The target is a glutathione peroxidase from Pseudoroseomonas, or possibly one domain of it. The site is made mostly of loops, with a helix and a few strand residues alongside, and the binder is an antibody Fv.

Target sequence: MSTDTPPDRLSSNPKSPHYDAAAIERGVGVRFKGVEKNNVDEYCVSEGWVRLTLGNSVDRKGNPMTMKLQGTVEPYFRDAG

Starting Fv: VH: EVQLVESGGGLIQPGGSLRLSCAASGLTLSYFDMHWVRQAPGKGLEWVSVLLNDGITHYADSVKGRFTISRNNSKNTLYLQMNSLRAEDTAIYYCARSIIWPFDSWGQGTLVTVSS VL: DIQMTQSPSSVSASVGDRVTITCRASQGIGWRLAWYQQKPGKAPQLLIYAAEYLKSGVPPRFSGSGSGTDFTLTITSLQPEDFASYYCQQLVWGTPATFGGGTKVEIK

Predicted structure:
Amino acid sequence: MSTDTPPDRLSSNPKSPHYDAAAIERGVGVRFKGVEKNNVDEYCVSEGWVRLTLGNSVDRKGNPMTMKLQGTVEPYFRDAG
Amino acid sequence: EVQLVESGGGLIQPGGSLRLSCAASGLTLSYFDMHWVRQAPGKGLEWVSVLLNDGITHYADSVKGRFTISRNNSKNTLYLQMNSLRAEDTAIYYCARSIIWPFDSWGQGTLVTVSS
Amino acid sequence: DIQMTQSPSSVSASVGDRVTITCRASQGIGWRLAWYQQKPGKAPQLLIYAAEYLKSGVPPRFSGSGSGTDFTLTITSLQPEDFASYYCQQLVWGTPATFGGGTKVEIK
């Protein structure tokens, strides 16, 4: 892939080893199974999944609930004007 | 460069209607979640509404049933249709873009005054 | 809805002072919190995202901390351009993006 492609795996959680502040600040869009998704908490292209945030629910650790879905993931940088 | 420019504010009597516009440049509106946020004179920020990139809308309880958020993709413009206006709707209205976290781009705001 | 309780509502401070502002969420939001600065007559501007990360170009005298329900914004050496209003905001997707009530930082 070209050098202007988002990382293979990216998390919005700053404590994750897959967090990348520079990529996030540029804005990363994600198409999942051909459809733009805005609730993506984390994705992985090579493993083919997205993790979506589920609104007001919290898990046992007090974090908002998420759901992992399998499928084709296409991230892109939104800063291309 | 991303720019958001609001317009359509003005003075209106209670019960009246206004439509606010937010013209965007440097971004394609349909790829982002777009928000309206208002600020009454001398007061704090109040979130009003969001239009998600997939077309789903959400509203603050204070405006549900009276306000409608929408967009025109060919004009790259976001709208807020405000009906049944009340004095407490008096505020500067900002449009803002969100990415996967906070609002990184804001317009300059347009003032709506609801007064007899 | 997730309520954001911000304190203090105002603070009088001098150039060079340390200023601390707090926000508390009514339920856990993890790291999903932003801080905004608003100067008089201007739109708000993003200052800190994900509770602790500075937006590009923000001076390092600003810092954010916290997770879960309790969050803090700190200015370690107040400068003349820092006299402004500050707002926290929770950013849990699928919820109303609610703001704290704001903190006005004024010249003593």

Binder residues are marked HC (heavy chain) or LC (light chain) and numbered sequentially along each chain; unmarked residues belong to the target. All structures and binding changes here are computed predictions, not experimental observations. Each candidate is built on the best design so far, called the reference, and compared with it.

The first candidate combines HC L52->F, LC W31->Y and LC G94->N, and is a poorer predicted binder than the starting Fv. Originally, LC W31 lies against target S12, N13 and P14, while HC L52 grazes N38 and LC G94 grazes G55. A smaller ring may cover the P14 loop less well, but the candidate cannot be placed reliably on the target, so the cause is unclear.

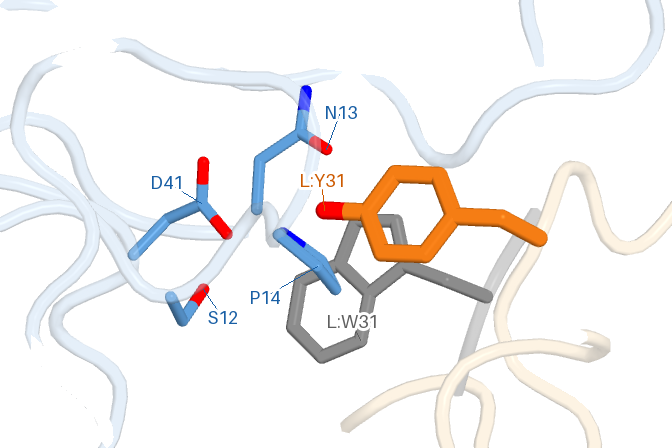
LC W31->Y with target S12, N13, P14 and D41, showing the old side chain in gray, the new one in orange and the target's residues in blue. Dashes in these pictures mark polar contacts in a single prediction; the text follows the consensus of the predictions, so the two can differ.

LC W93->Y with LC G94->N is predicted to diminish binding. In the reference, the CDR-L3 tryptophan rests on N38 and N39. With no dependable model of the new complex, the effect of changing this ring cannot be separated from that of replacing the flexible glycine beside it.

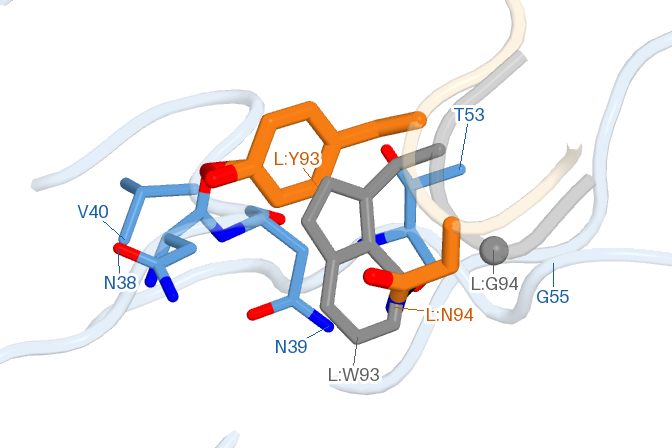
LC W93->Y and LC G94->N with target N38, N39, V40, T53 and G55.

Together, LC I29->V, LC R32->T and LC Y53->D are predicted to be strongly deleterious. LC I29 only skims the target, but LC R32 forms a salt bridge with D41, and LC Y53 covers P14 and Y19. The new pose is uncertain, although threonine cannot preserve the charge pair, which is one plausible cost.

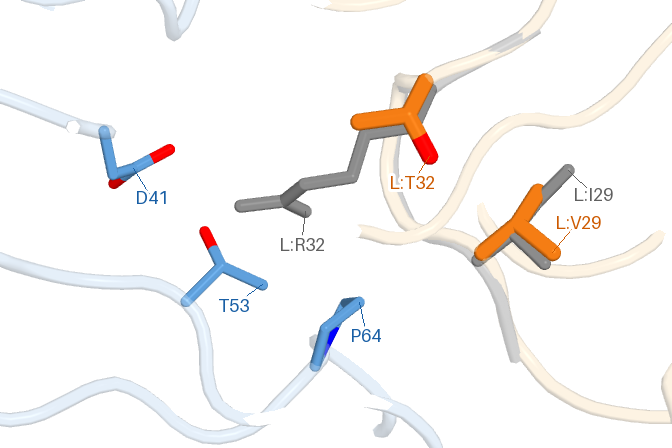
LC R32->T and LC I29->V, laid onto the reference pose, with target D41, T53 and P64.

Pairing HC L52->F with LC Y53->T gives a much better predicted binder. In CDR-H2, phenylalanine settles against N38, which leucine scarcely reached. In CDR-L2, threonine trades the tyrosine's packing and its hydrogen bond to the P14 backbone for a hydrogen bond to Y19. Nearby, framework residue LC Y49 gains hydrogen bonds to E25 and the A21 backbone, perhaps because the smaller neighbor lets it approach the helix. Either substitution could drive the gain, and both enter the new reference.

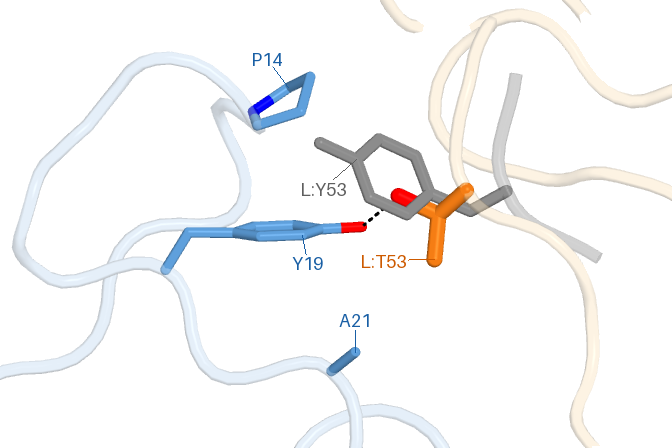
LC Y53->T with target P14, Y19 and A21.

HC T28->S plus LC L54->Y is predicted to be deleterious. HC position 28 has no lasting target contact with either side chain, and LC position 54 stays at the fringe of E25. LC T53 even gains packing against Y19, so the contacts do not explain the loss.

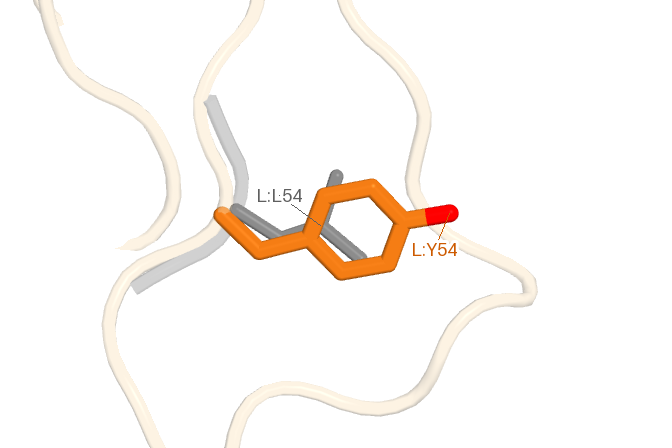
LC L54->Y, with no target residue near enough to draw.

The candidate carrying LC G28->I and LC G30->V is a poorer predicted binder. Isoleucine gains packing against G62, but valine only brushes P64, and LC R32 loses its packing on that proline. Two beta-branched residues in place of glycines may restrict how CDR-L1 fits this loop.

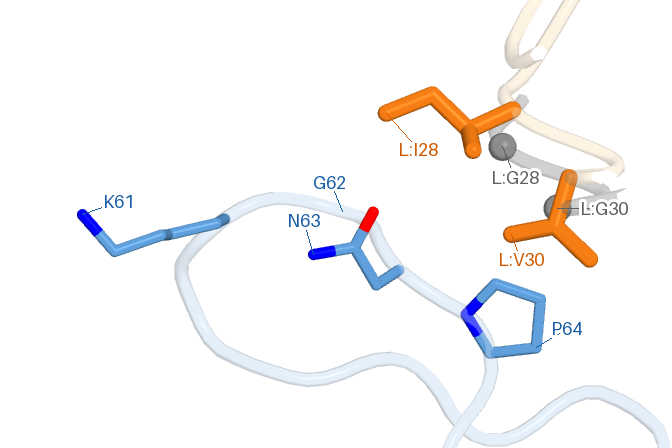
LC G28->I and LC G30->V with target K61, G62, N63 and P64.

LC G28->S and LC G94->R together are predicted to diminish binding sharply. Where the glycines made only glancing contact, serine hydrogen-bonds to the G62 backbone and arginine to N38. However, LC A50 loses its packing on Y19, and LC E52 loses both its P14 packing and its salt bridge to K15. These CDR-L2 losses seem to outweigh the new hydrogen bonds.

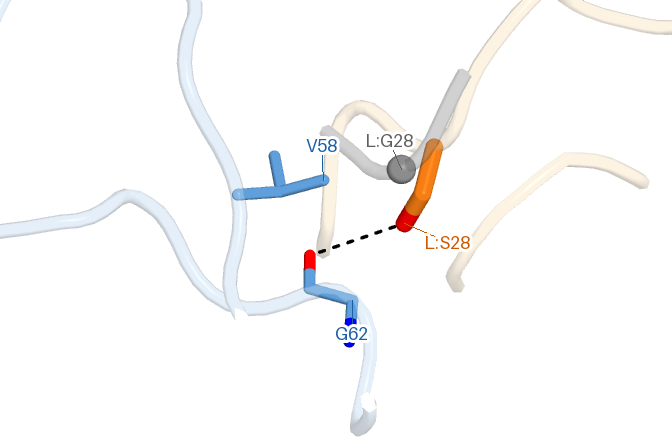
LC G28->S with target V58 and G62.

With HC Y31->D and LC R32->Q, the Fv is a far poorer predicted binder. The aspartate's backbone hydrogen-bonds to R78, which the tyrosine hardly contacts in this reference. Glutamine, being shorter than arginine and uncharged, gives up the D41 salt bridge and most of the contact with P64. The missing charge pair is the likelier cause, though it is not tested alone.

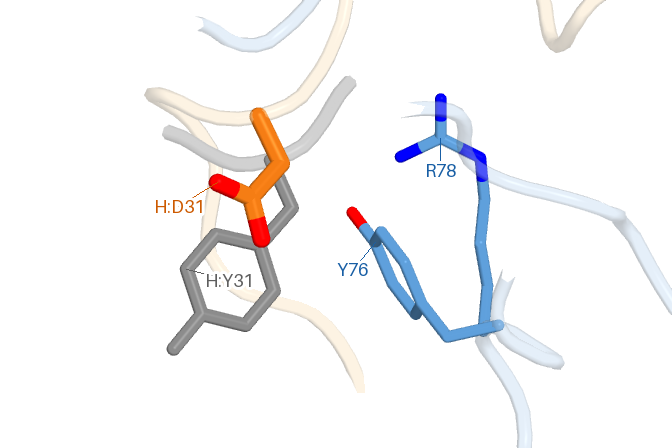
HC Y31->D with target Y76 and R78, the old binder laid onto the new pose.

The combination of HC F32->Y, HC F52->L and LC T53->Y is predicted to be highly deleterious. HC Y32 keeps the packing on R78 and adds a hydrogen bond to D79. The other two substitutions restore starting residues: leucine lets go of N38, and tyrosine lies against Y19 and A21 without the threonine's hydrogen bond. LC A50 also loses its Y19 packing. This supports the value of HC F52 and LC T53 as a pair.

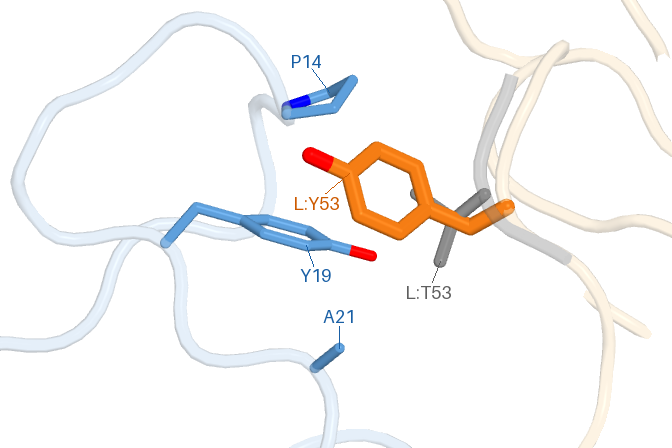
LC T53->Y with target P14, Y19 and A21.

LC K55->A with LC T95->N is predicted to diminish binding. LC position 55 remains marginal to E25, while asparagine loosens the threonine's packing on N56. That loosening, or the removal of a positive charge near E25, may cost more than LC W31 gains from new packing against D41.

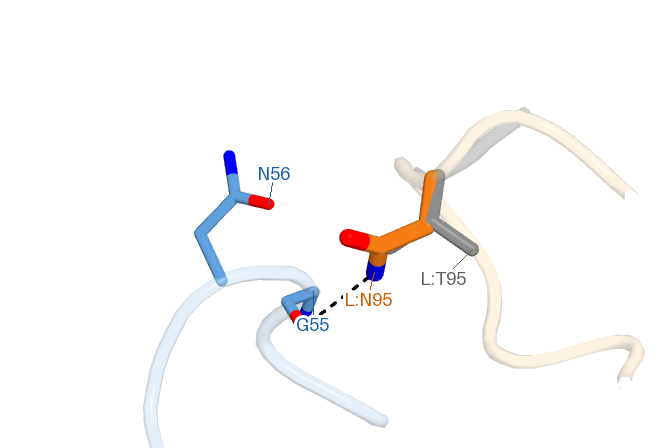
LC T95->N with target G55 and N56.

Substituting HC N53->A and LC W31->I makes a much poorer predicted binder. In the reference, the asparagine hydrogen-bonds to E36 and Y76, and the tryptophan spans S12 to P14 while hydrogen-bonding to the S12 backbone. No trustworthy pose emerges for the candidate, but neither new side chain can form hydrogen bonds, so two separate anchors are probably weakened.

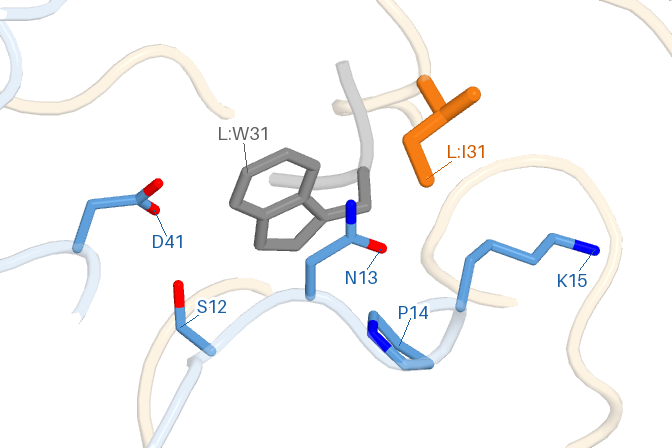
LC W31->I with target S12, N13, P14, K15 and D41.

HC I100->P with LC G30->R is predicted to boost binding. Like the isoleucine before it, proline makes little contact. Arginine reaches much farther than glycine, forming a salt bridge with D59, lying along N63 and hydrogen-bonding to the P64 backbone. Elsewhere, LC R32 exchanges its P64 packing for a hydrogen bond to S12, and HC Y31 gains packing on G81. The new arginine offers the clearest explanation, though proline may help by stiffening CDR-H3. This candidate becomes the reference.

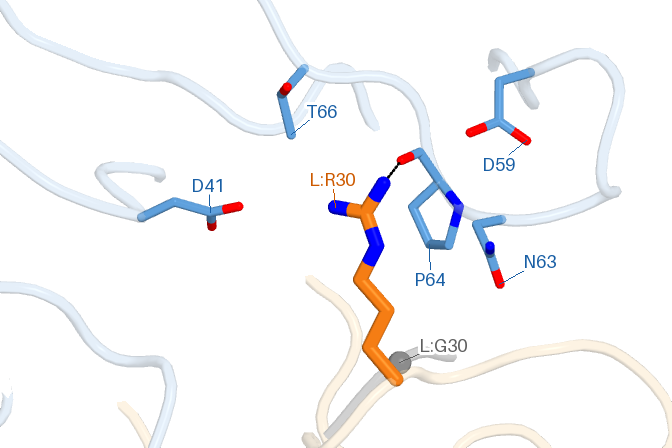
LC G30->R with target D41, D59, N63, P64 and T66.

Replacing two tryptophans, through HC W101->H and LC W93->L, is predicted to be deleterious. Histidine keeps none of the packing on S12 and I24. Leucine holds N38 and N39 and adds V40, but loses target T53, G55 and the hydrogen bond to the N38 backbone. Both positions may need a large aromatic surface.

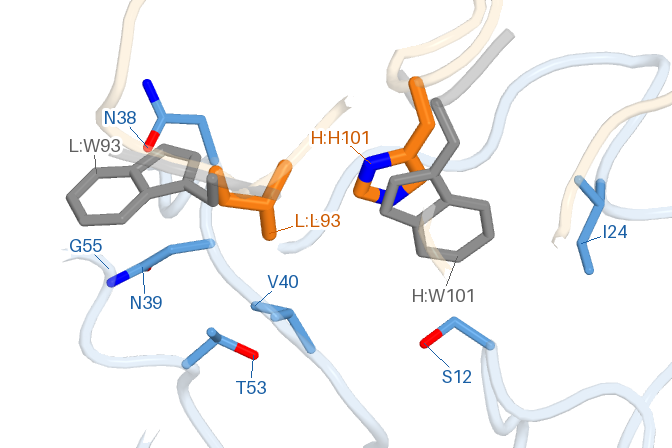
LC W93->L and HC W101->H with target S12, I24, N38, N39, V40, T53 and G55.

The set HC Y31->N, HC I99->S and LC W93->Y is predicted to be beneficial. Asparagine gives up packing on G81 but adds a second hydrogen bond with R78. Serine sheds the isoleucine's packing on E25 and G27, and tyrosine still covers target N38, N39 and T53, though without the G55 contact or backbone hydrogen bond. Smaller polar residues may suit this polar surface, but the contacts do not single out a cause. All three pass into the reference, showing that LC Y93 is acceptable in this setting, with LC G94 intact.

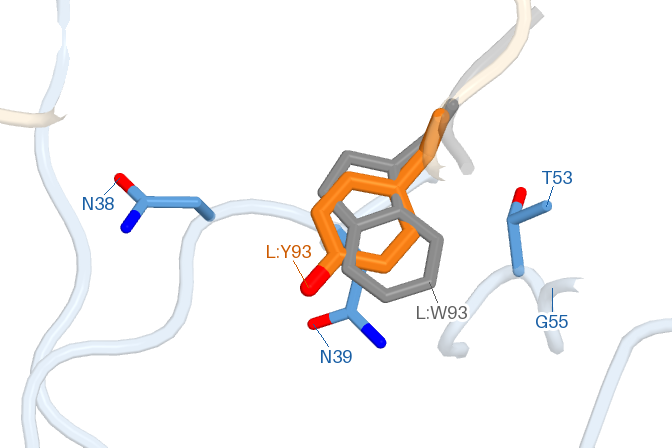
LC W93->Y with target N38, N39, T53 and G55.

A candidate with HC S99->I, LC W31->Y and LC G94->N is a poorer predicted binder. Isoleucine regains E25 and G27, tyrosine still covers S12 to P14 while hydrogen-bonding to S12 and D41, and asparagine, like glycine, finds no stable partner. Meanwhile, HC W101 loses S12 and I24, and LC R30 switches its salt bridge from D59 to D41. These indirect changes may explain the decline, and the reference stands.

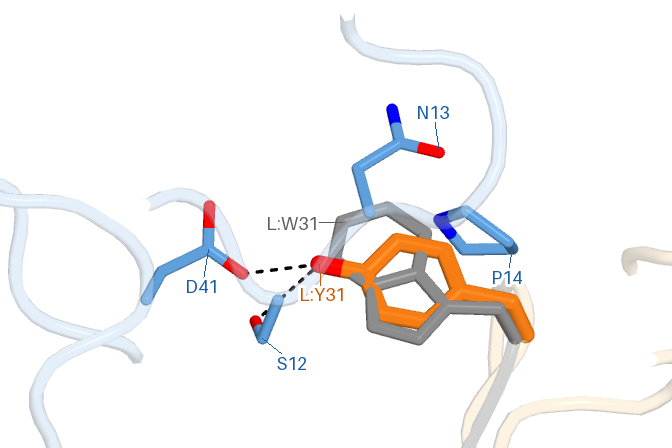
LC W31->Y with target S12, N13, P14 and D41.

The best design overall carries HC Y31->N, HC L52->F, HC I99->S, HC I100->P, LC G30->R, LC Y53->T and LC W93->Y. It is a far better predicted binder than the starting Fv, and its interface is modelled with confidence.

Final Fv: VH: EVQLVESGGGLIQPGGSLRLSCAASGLTLSNFDMHWVRQAPGKGLEWVSVLFNDGITHYADSVKGRFTISRNNSKNTLYLQMNSLRAEDTAIYYCARSSPWPFDSWGQGTLVTVSS VL: DIQMTQSPSSVSASVGDRVTITCRASQGIRWRLAWYQQKPGKAPQLLIYAAETLKSGVPPRFSGSGSGTDFTLTITSLQPEDFASYYCQQLVYGTPATFGGGTKVEIK

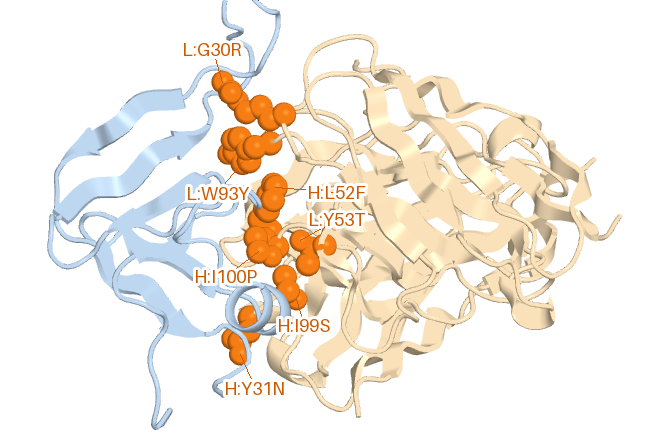
The whole final complex, with the target in pale blue, the binder in pale orange and the side chains that differ from the start as orange spheres.

Because substitutions always come in groups here, preferences at single positions are inferences. The predictions favor arginines at LC 30 and LC 32 to pair with target D59 and D41. They favor large aromatics on the neighboring surfaces: LC W31 on S12 to P14, HC W101 on S12 and I24, HC F52 on N38, and tyrosine or tryptophan at LC 93 on N38 and N39. Compact polar side chains supply hydrogen bonds, with LC T53 to Y19, HC N53 to Y76 and HC N31 to R78.

The predictions disfavor combinations that remove the charge at LC 32, shrink LC W31 or HC W101, or replace LC G28 or LC G94. They also caution against adding a local contact at the expense of established ones around target S12, P14, Y19 and I24.